Side-chain edits in a minibinder against a Uma2 family endonuclease

The target was a Uma2 family endonuclease from Eubacteriales.

Target sequence: MDKNNLGELLYAPTDVLLTEKDKPQPDIMFISKERLDIITDNYIKGAPDLVIEILSPSTGKWDRVKKSRLYYKHGVKEYWIVDPDYKVIEVFTPGEKNWNLFQSYDAEVILVSPLLSGLEIQLKDIFK

Starting binder sequence: SSPLSEAELRYIARFLSAMSEAESREDMSPEEREKYLKIYKKIAKFALKYLKELEEEEKEEEKKQ

Backbone model:
Amino acid sequence: MDKNNLGELLYAPTDVLLTEKDKPQPDIMFISKERLDIITDNYIKGAPDLVIEILSPSTGKWDRVKKSRLYYKHGVKEYWIVDPDYKVIEVFTPGEKNWNLFQSYDAEVILVSPLLSGLEIQLKDIFK
Amino acid sequence: SSPLSEAELRYIARFLSAMSEAESREDMSPEEREKYLKIYKKIAKFALKYLKELEEEEKEEEKKQ
């Protein structure tokens, strides 16, 4: 993403309407300025460009697999899984048939986003 | 603690409301809930700061033209 492509950051709870039956609520999402028309007053009509999911104790393994595949299928361009217990963030980019792991980050590393050029997050500040 | 914008405060208020409903099921201790809220807030703050800085850089470049 170059410096002239501004977008919108949204955080939960905001429904993302992928189908009439599939309406996940990502914890944090980013939508580029070219696609801001998918933002309505009450929901997001279509896939965000970036989805960030923060795991909770109630998050089941099958729910994570289902959401991951749903986001990939509908064209999300970058997907983060944040694990507060292990203090890790995994960043994924789309592969030919599923997500590719771009990089796994822990407290010793500065996170960068392939989509959001110039973003740097010091994970030690996130997981303190 | 960090100062927060009104948009960040509304985000946190909506997130706390959703977490309150989950906590009533005893799935999460108060310490676990605080940990997850702290992480959401910090990630959102980094991302909002990034977008604000990009917007300011774009305005500076337009003024130089």

All structures and outcomes described here were computed rather than measured, and experiments might show different effects on binding.

1. Ala47Leu in the binder was expected to raise affinity for the target. In the second helix, alanine had touched only target Leu9, whereas leucine also reached Leu119, probably filling this hydrophobic patch more completely. The mutant became the parent, the best design so far and the basis for further edits.

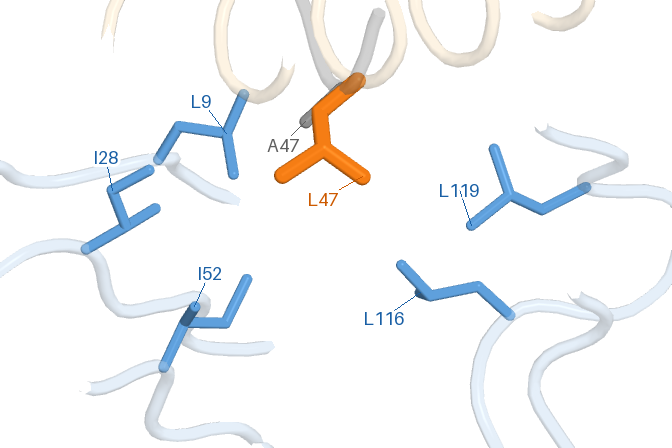
Ala47Leu near target Leu9 and Leu119, with the old side chain gray, the new one orange and target residues blue. These views use one predicted model apiece and draw its polar contacts as dashes; the discussion ignores those that don't recur across predictions.

2. The binder was altered by Glu58Thr, and its predicted grip on the target stayed much as it was. Neither side chain at this late position in the second helix made steady contact, which may explain the tolerance despite a shift in pose. The parent was retained.

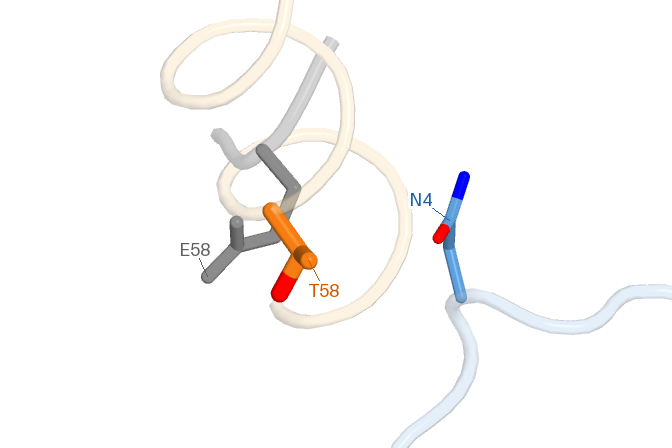
Glu58Thr, shown with target Asn4.

3. Carrying Ile43Thr, the modelled complex appeared about as stable as that of the parent. Isoleucine in the second helix had rested against target Ile28, Val82 and Ile126, while threonine kept only Ile28. The binder shifted and gained contacts, including a salt bridge from its Arg10 to target Glu8, which may have compensated. The edit was not kept.

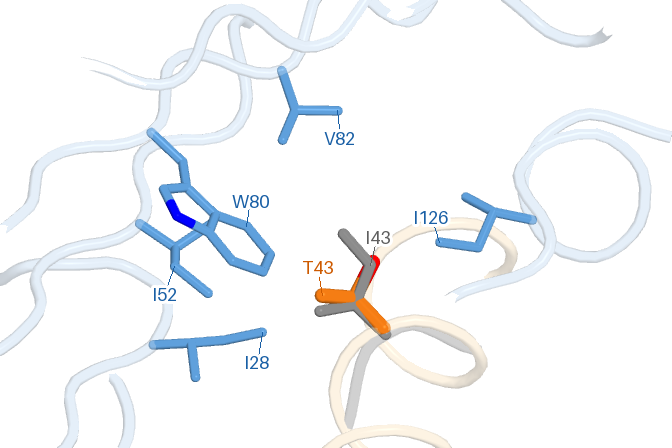
Ile43Thr among target Ile28, Val82 and Ile126.

4. The Tyr50Leu mutant's predicted affinity sank far below the parent's. This second-helix tyrosine had lain along target residues Leu116 to Leu119 and hydrogen-bonded to the Ser117 backbone. With leucine, the binder could not be placed reliably, suggesting that the broad ring helped to seat it. The edit was discarded.

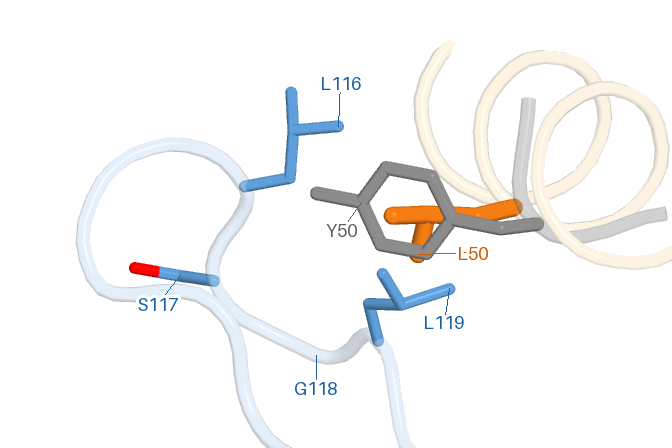
Tyr50Leu beside target Leu116, Ser117, Gly118 and Leu119.

5. When the binder took on Met28Thr, its engagement with the target was predicted to be preserved. The loop methionine had only grazed target Ser56, and threonine similarly grazed Ser58. The pose moved and binder Leu51 and Leu54 left target Leu6, at no evident net cost. The parent stood.

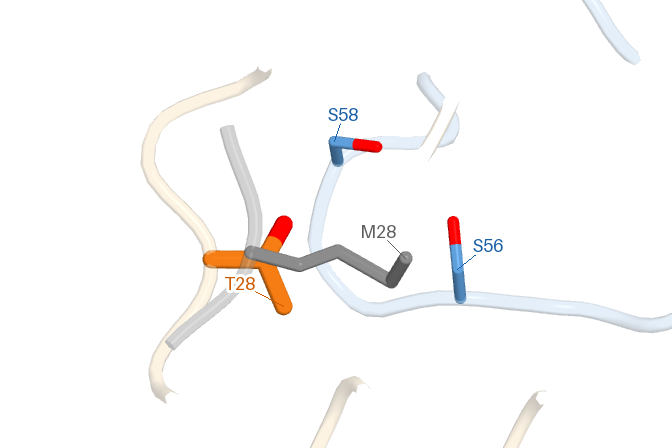
Met28Thr near target Ser56 and Ser58.

6. For the Tyr40Leu mutant, the computed verdict was an improved binder. Tyrosine in the second helix had contacted target Tyr11, Asp27, Ile28 and Ile54; leucine kept just the isoleucines, plausibly a better match for an aliphatic side chain. In the first helix, binder Arg10 gained a salt bridge to target Glu8, and binder Arg14 met target Leu10. The edit was carried forward.

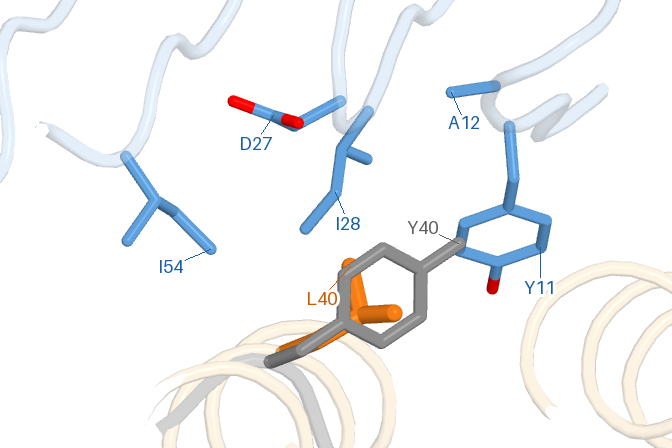
Tyr40Leu with target Tyr11, Asp27, Ile28 and Ile54.

7. Tyr11Ile in the binder was expected to lower affinity for the target. This first-helix tyrosine had no steady contact in the parent, and isoleucine only brushed the target's own Tyr11. Binder Arg10 lost its packing against target Glu8, but the contacts offered no clear explanation. The edit was dropped.

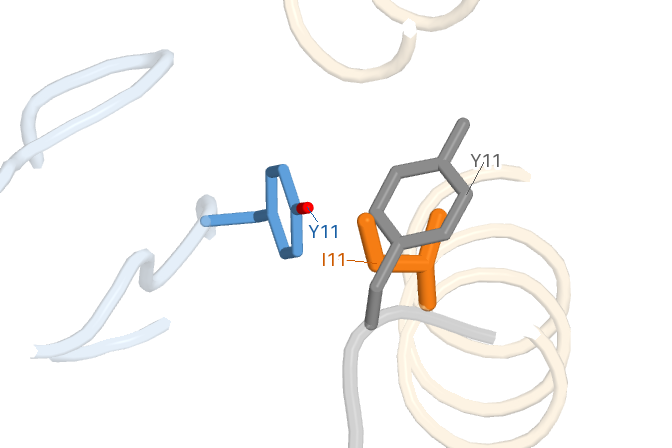
Binder Tyr11Ile beside target Tyr11.

8. The binder was altered by Arg10Met/Leu54Gln, and its modelled grip was thereby loosened. Methionine in the first helix gave up arginine's salt bridge and packing with target Glu8. Glutamine in the second kept target Leu6 but lost Asn5. Either loss could have mattered, and neither edit was kept.

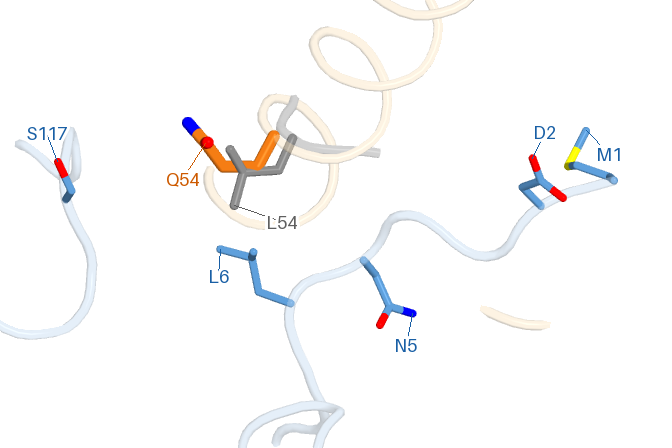
Leu54Gln near target Asn5 and Leu6.

9. Carrying Ala44Ser/Tyr50Phe, the complex was predicted to be about as stable as the parent's. Serine in the second helix added a hydrogen bond to target Tyr11. Phenylalanine lost the hydrogen bonds to target Asn5 and Ser117 but still covered Leu116 to Leu119. The ring thus seemed more important than its hydroxyl, although serine may have offset a loss. The parent was unchanged.

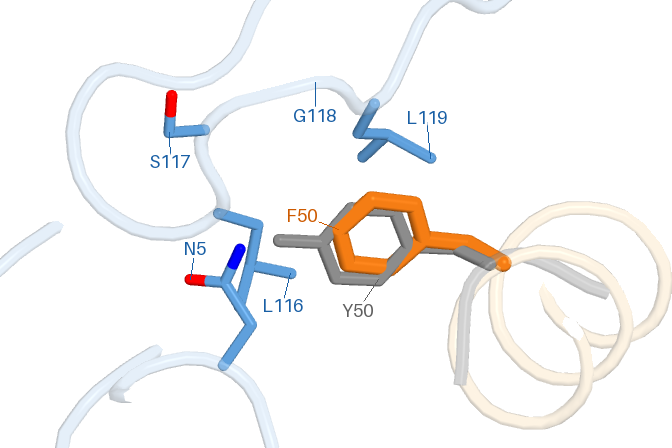
Tyr50Phe with target Asn5 and Leu116 to Leu119.

10. The Asp27Gly/Leu40Tyr mutant's computed affinity fell below the parent's. Glycine in the binder's loop lost a backbone hydrogen bond to target Ser58. The restored tyrosine regained target Tyr11 and Asp27, while binder Arg10 and Arg14 lost their salt bridges to target Glu8. This agreed with the earlier preference for leucine, though glycine may have contributed. Both edits were rejected.

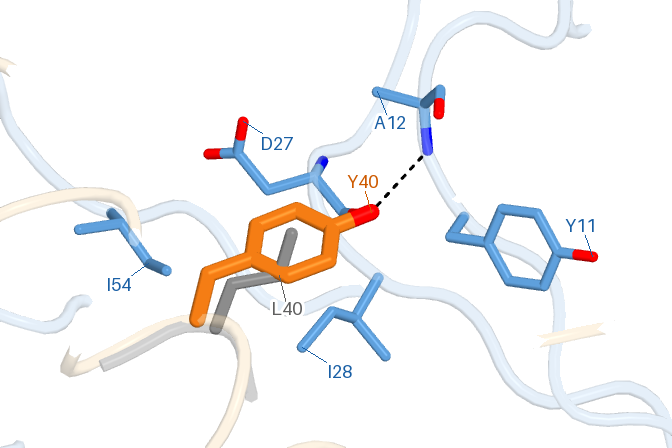
Leu40Tyr among target Tyr11, Asp27, Ile28 and Ile54.

11. When the binder took on Tyr11Phe/Leu54Gly, its predicted engagement was impaired. Phenylalanine gained packing against target Gly7 and Glu8, but glycine gave up leucine's contacts with target Asn5 and Leu6. Glycine also tends to destabilize helices, although the two edits' effects could not be separated. The parent was retained.

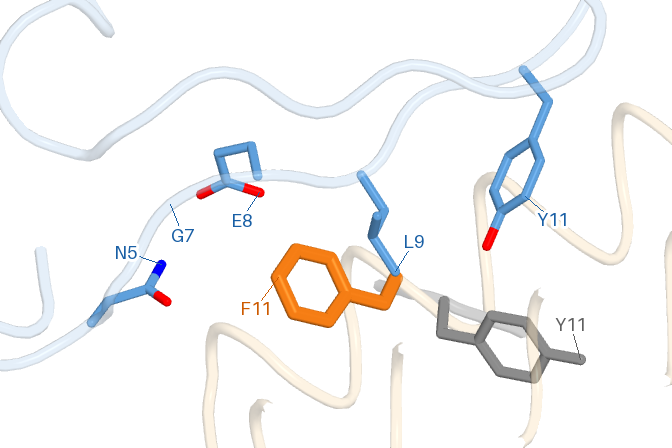
Binder Tyr11Phe near target Gly7 and Glu8.

12. The Phe15Leu/Lys42Arg mutant was predicted to be an improved binder. Leucine in the first helix settled against target Tyr11, which phenylalanine had scarcely reached. Arginine in the second kept lysine's packing against target Ile126 and moved the hydrogen bond from the Asp125 backbone to that of Ile126. Either change might have improved the fit, and both entered the parent.

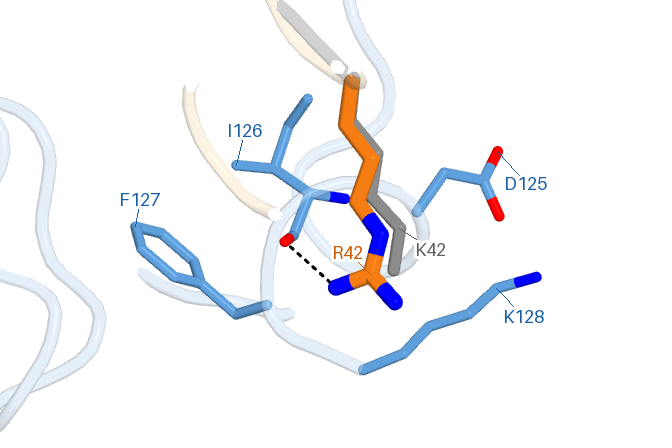
Lys42Arg beside target Asp125, Ile126, Phe127 and Lys128.

13. Glu21His in the binder was expected to leave affinity essentially intact. Both side chains leaned from the first helix onto target Pro13, suggesting that this contact did not require a negative charge. Binder Glu57 lost touch with target Met1. The edit was not adopted.

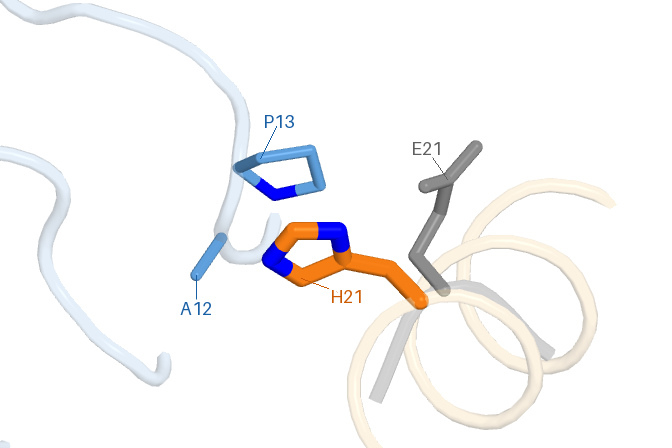
Glu21His near target Ala12 and Pro13.

14. The binder was altered by Tyr50Val, which loosened its predicted grip. Of tyrosine's target partners, valine retained only Leu119, and the hydrogen bonds to Asn5 and Ser117 disappeared. Binder Leu54 also lost target Met1 and Asn5. A short, branched side chain apparently could not replace the ring, despite new contacts elsewhere, and the parent stood.

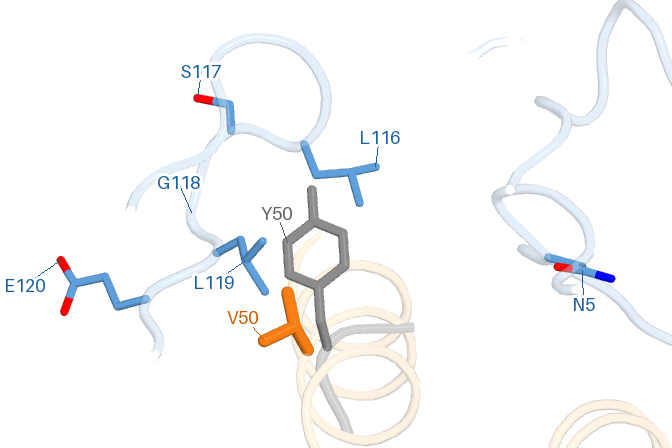
Tyr50Val with target Asn5, Ser117 and Leu119.

15. Carrying Tyr36Glu, the modelled complex appeared far less stable than the parent's. The second-helix tyrosine had packed against target Asp27 and Ile54 and hydrogen-bonded to Asp27. Glutamate touched target Ile54 and Ser56 but lost Asp27, whose like charge probably repelled it. The pose shifted, and the salt bridges to target Glu8 broke. The edit was discarded.

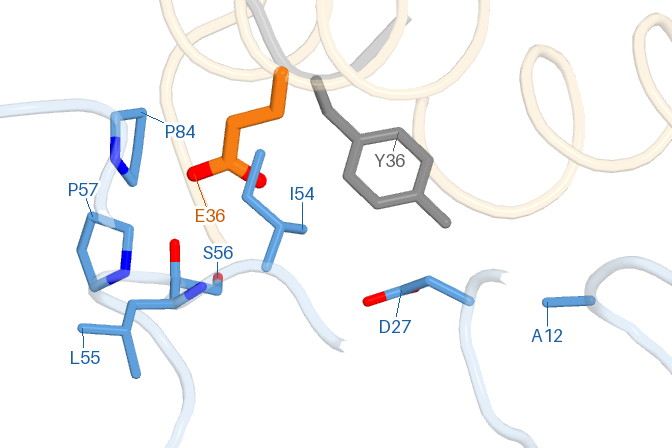
Tyr36Glu among target Asp27, Ile54 and Ser56.

16. The Leu15Val/Ala18Thr mutant's predicted affinity sank far below the parent's. Both first-helix positions lost their packing against target Tyr11, with valine merely grazing target Ile28. The binder shifted, gaining hydrogen bonds to target Ser58 but losing its links to Gly7 and Glu8. Both new residues are beta-branched, which may have suited this helical face poorly. Neither was kept.

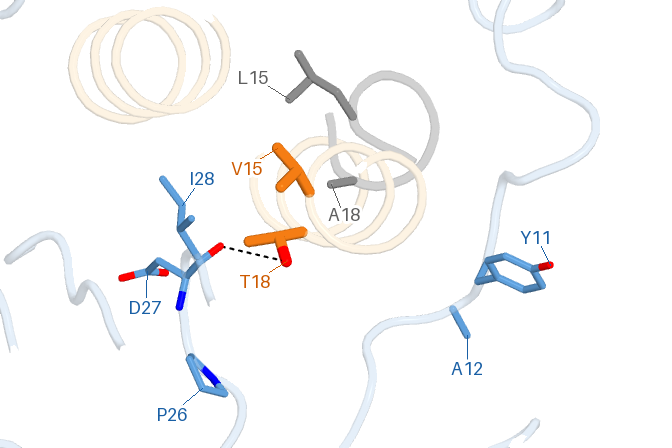
Leu15Val/Ala18Thr near target Tyr11 and Ile28.

17. When the binder took on Leu15Ile/Glu57Pro, its computed engagement was severely impaired. Isoleucine lost leucine's contact with target Tyr11, proline lost glutamate's with target Met1, and several other first-helix contacts disappeared. Beta-branching at position 15, disruption of the second helix by proline, or both could have been responsible. The parent was retained.

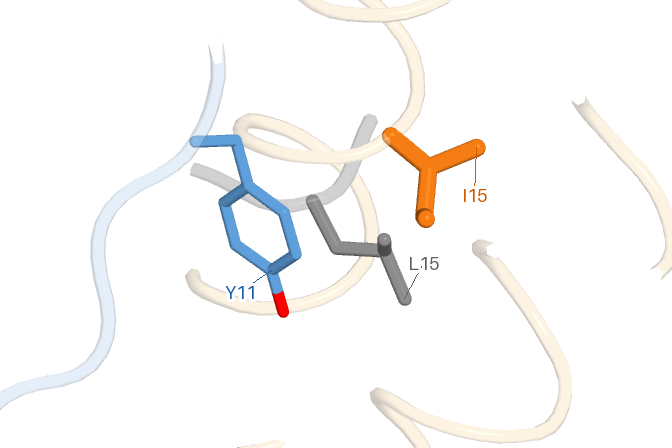
Leu15Ile beside target Tyr11.

18. For the Tyr36Phe mutant, the prediction was a roughly equivalent binder. Phenylalanine lost the hydrogen bond to target Asp27 but still lay against Asp27 and Ile54. Set beside the glutamate result, this suggested that an uncharged ring sufficed here. The edit was not carried forward.

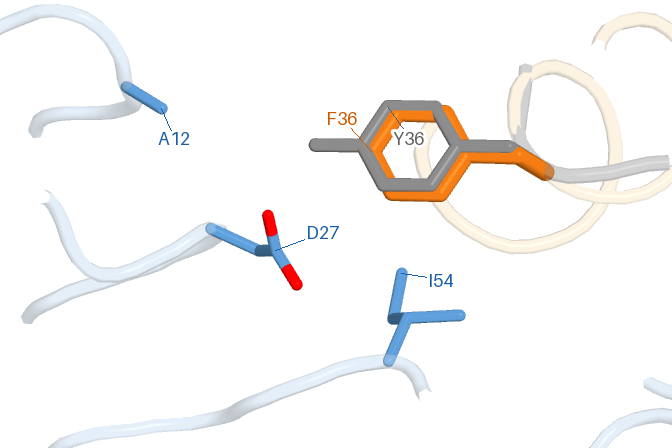
Tyr36Phe with target Ala12, Asp27 and Ile54.

19. Glu21His/Glu55Leu in the binder was expected to raise affinity for the target. Histidine maintained the contact with target Pro13, while leucine in the second helix packed against target Leu6, which glutamate had only skimmed. Because Glu21His alone had been neutral in the same parent, the gain probably came from the hydrophobic contact added by Glu55Leu. Both edits were kept.

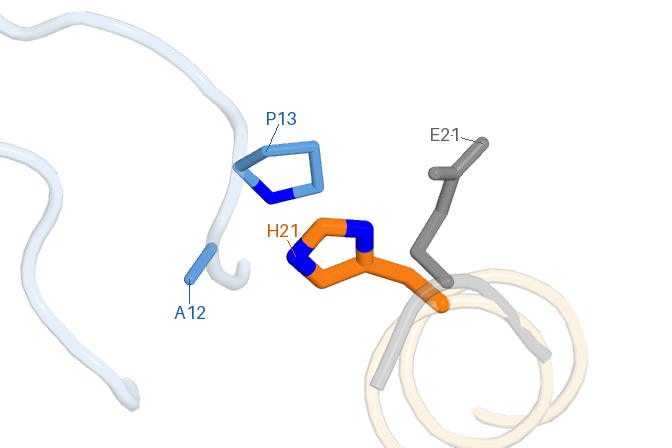
Glu21His beside target Ala12 and Pro13.

The best design overall carried Phe15Leu/Glu21His/Tyr40Leu/Lys42Arg/Ala47Leu/Glu55Leu. It was predicted to bind far better than the starting design, and its interface was modelled with confidence.

Final binder sequence: SSPLSEAELRYIARLLSAMSHAESREDMSPEEREKYLKILKRIAKFLLKYLKELLEEEKEEEKKQ

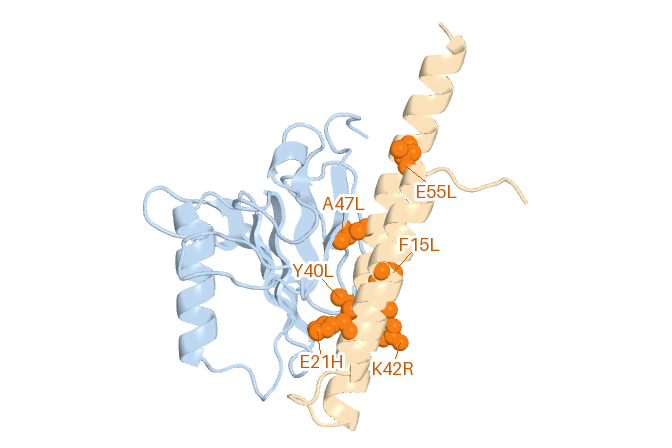
The final complex, with the target pale blue, the binder pale orange and side chains that differ from the start as orange spheres.

Taken together, the predictions favored a largely hydrophobic face along the binder's second helix. Leucine suited position 40 against target Ile28 and Ile54, position 47 against Leu9 and Leu119, and probably position 55 against Leu6. Aromatic rings were favored at position 36, against target Asp27 and Ile54, and at position 50, along target Leu116 to Leu119; their hydroxyls seemed less important. Binder Ile39, Arg42, Ile43 and Phe46 gathered around target Ile126, although position 43 tolerated threonine and positions 39 and 46 were never varied.

On the first helix, the favored designs paired Arg10 and Arg14 with target Glu8, kept tyrosine at position 11, and set Leu15 and Ala18 against target Tyr11. The predictions argued against leucine or valine at binder position 50, glutamate at 36 and isoleucine at 11. Less certainly, because the edits came in pairs, they also disfavored beta-branched residues at 15 and 18, glycine at 54, proline at 57, and the loss of binder Arg10 or Leu54.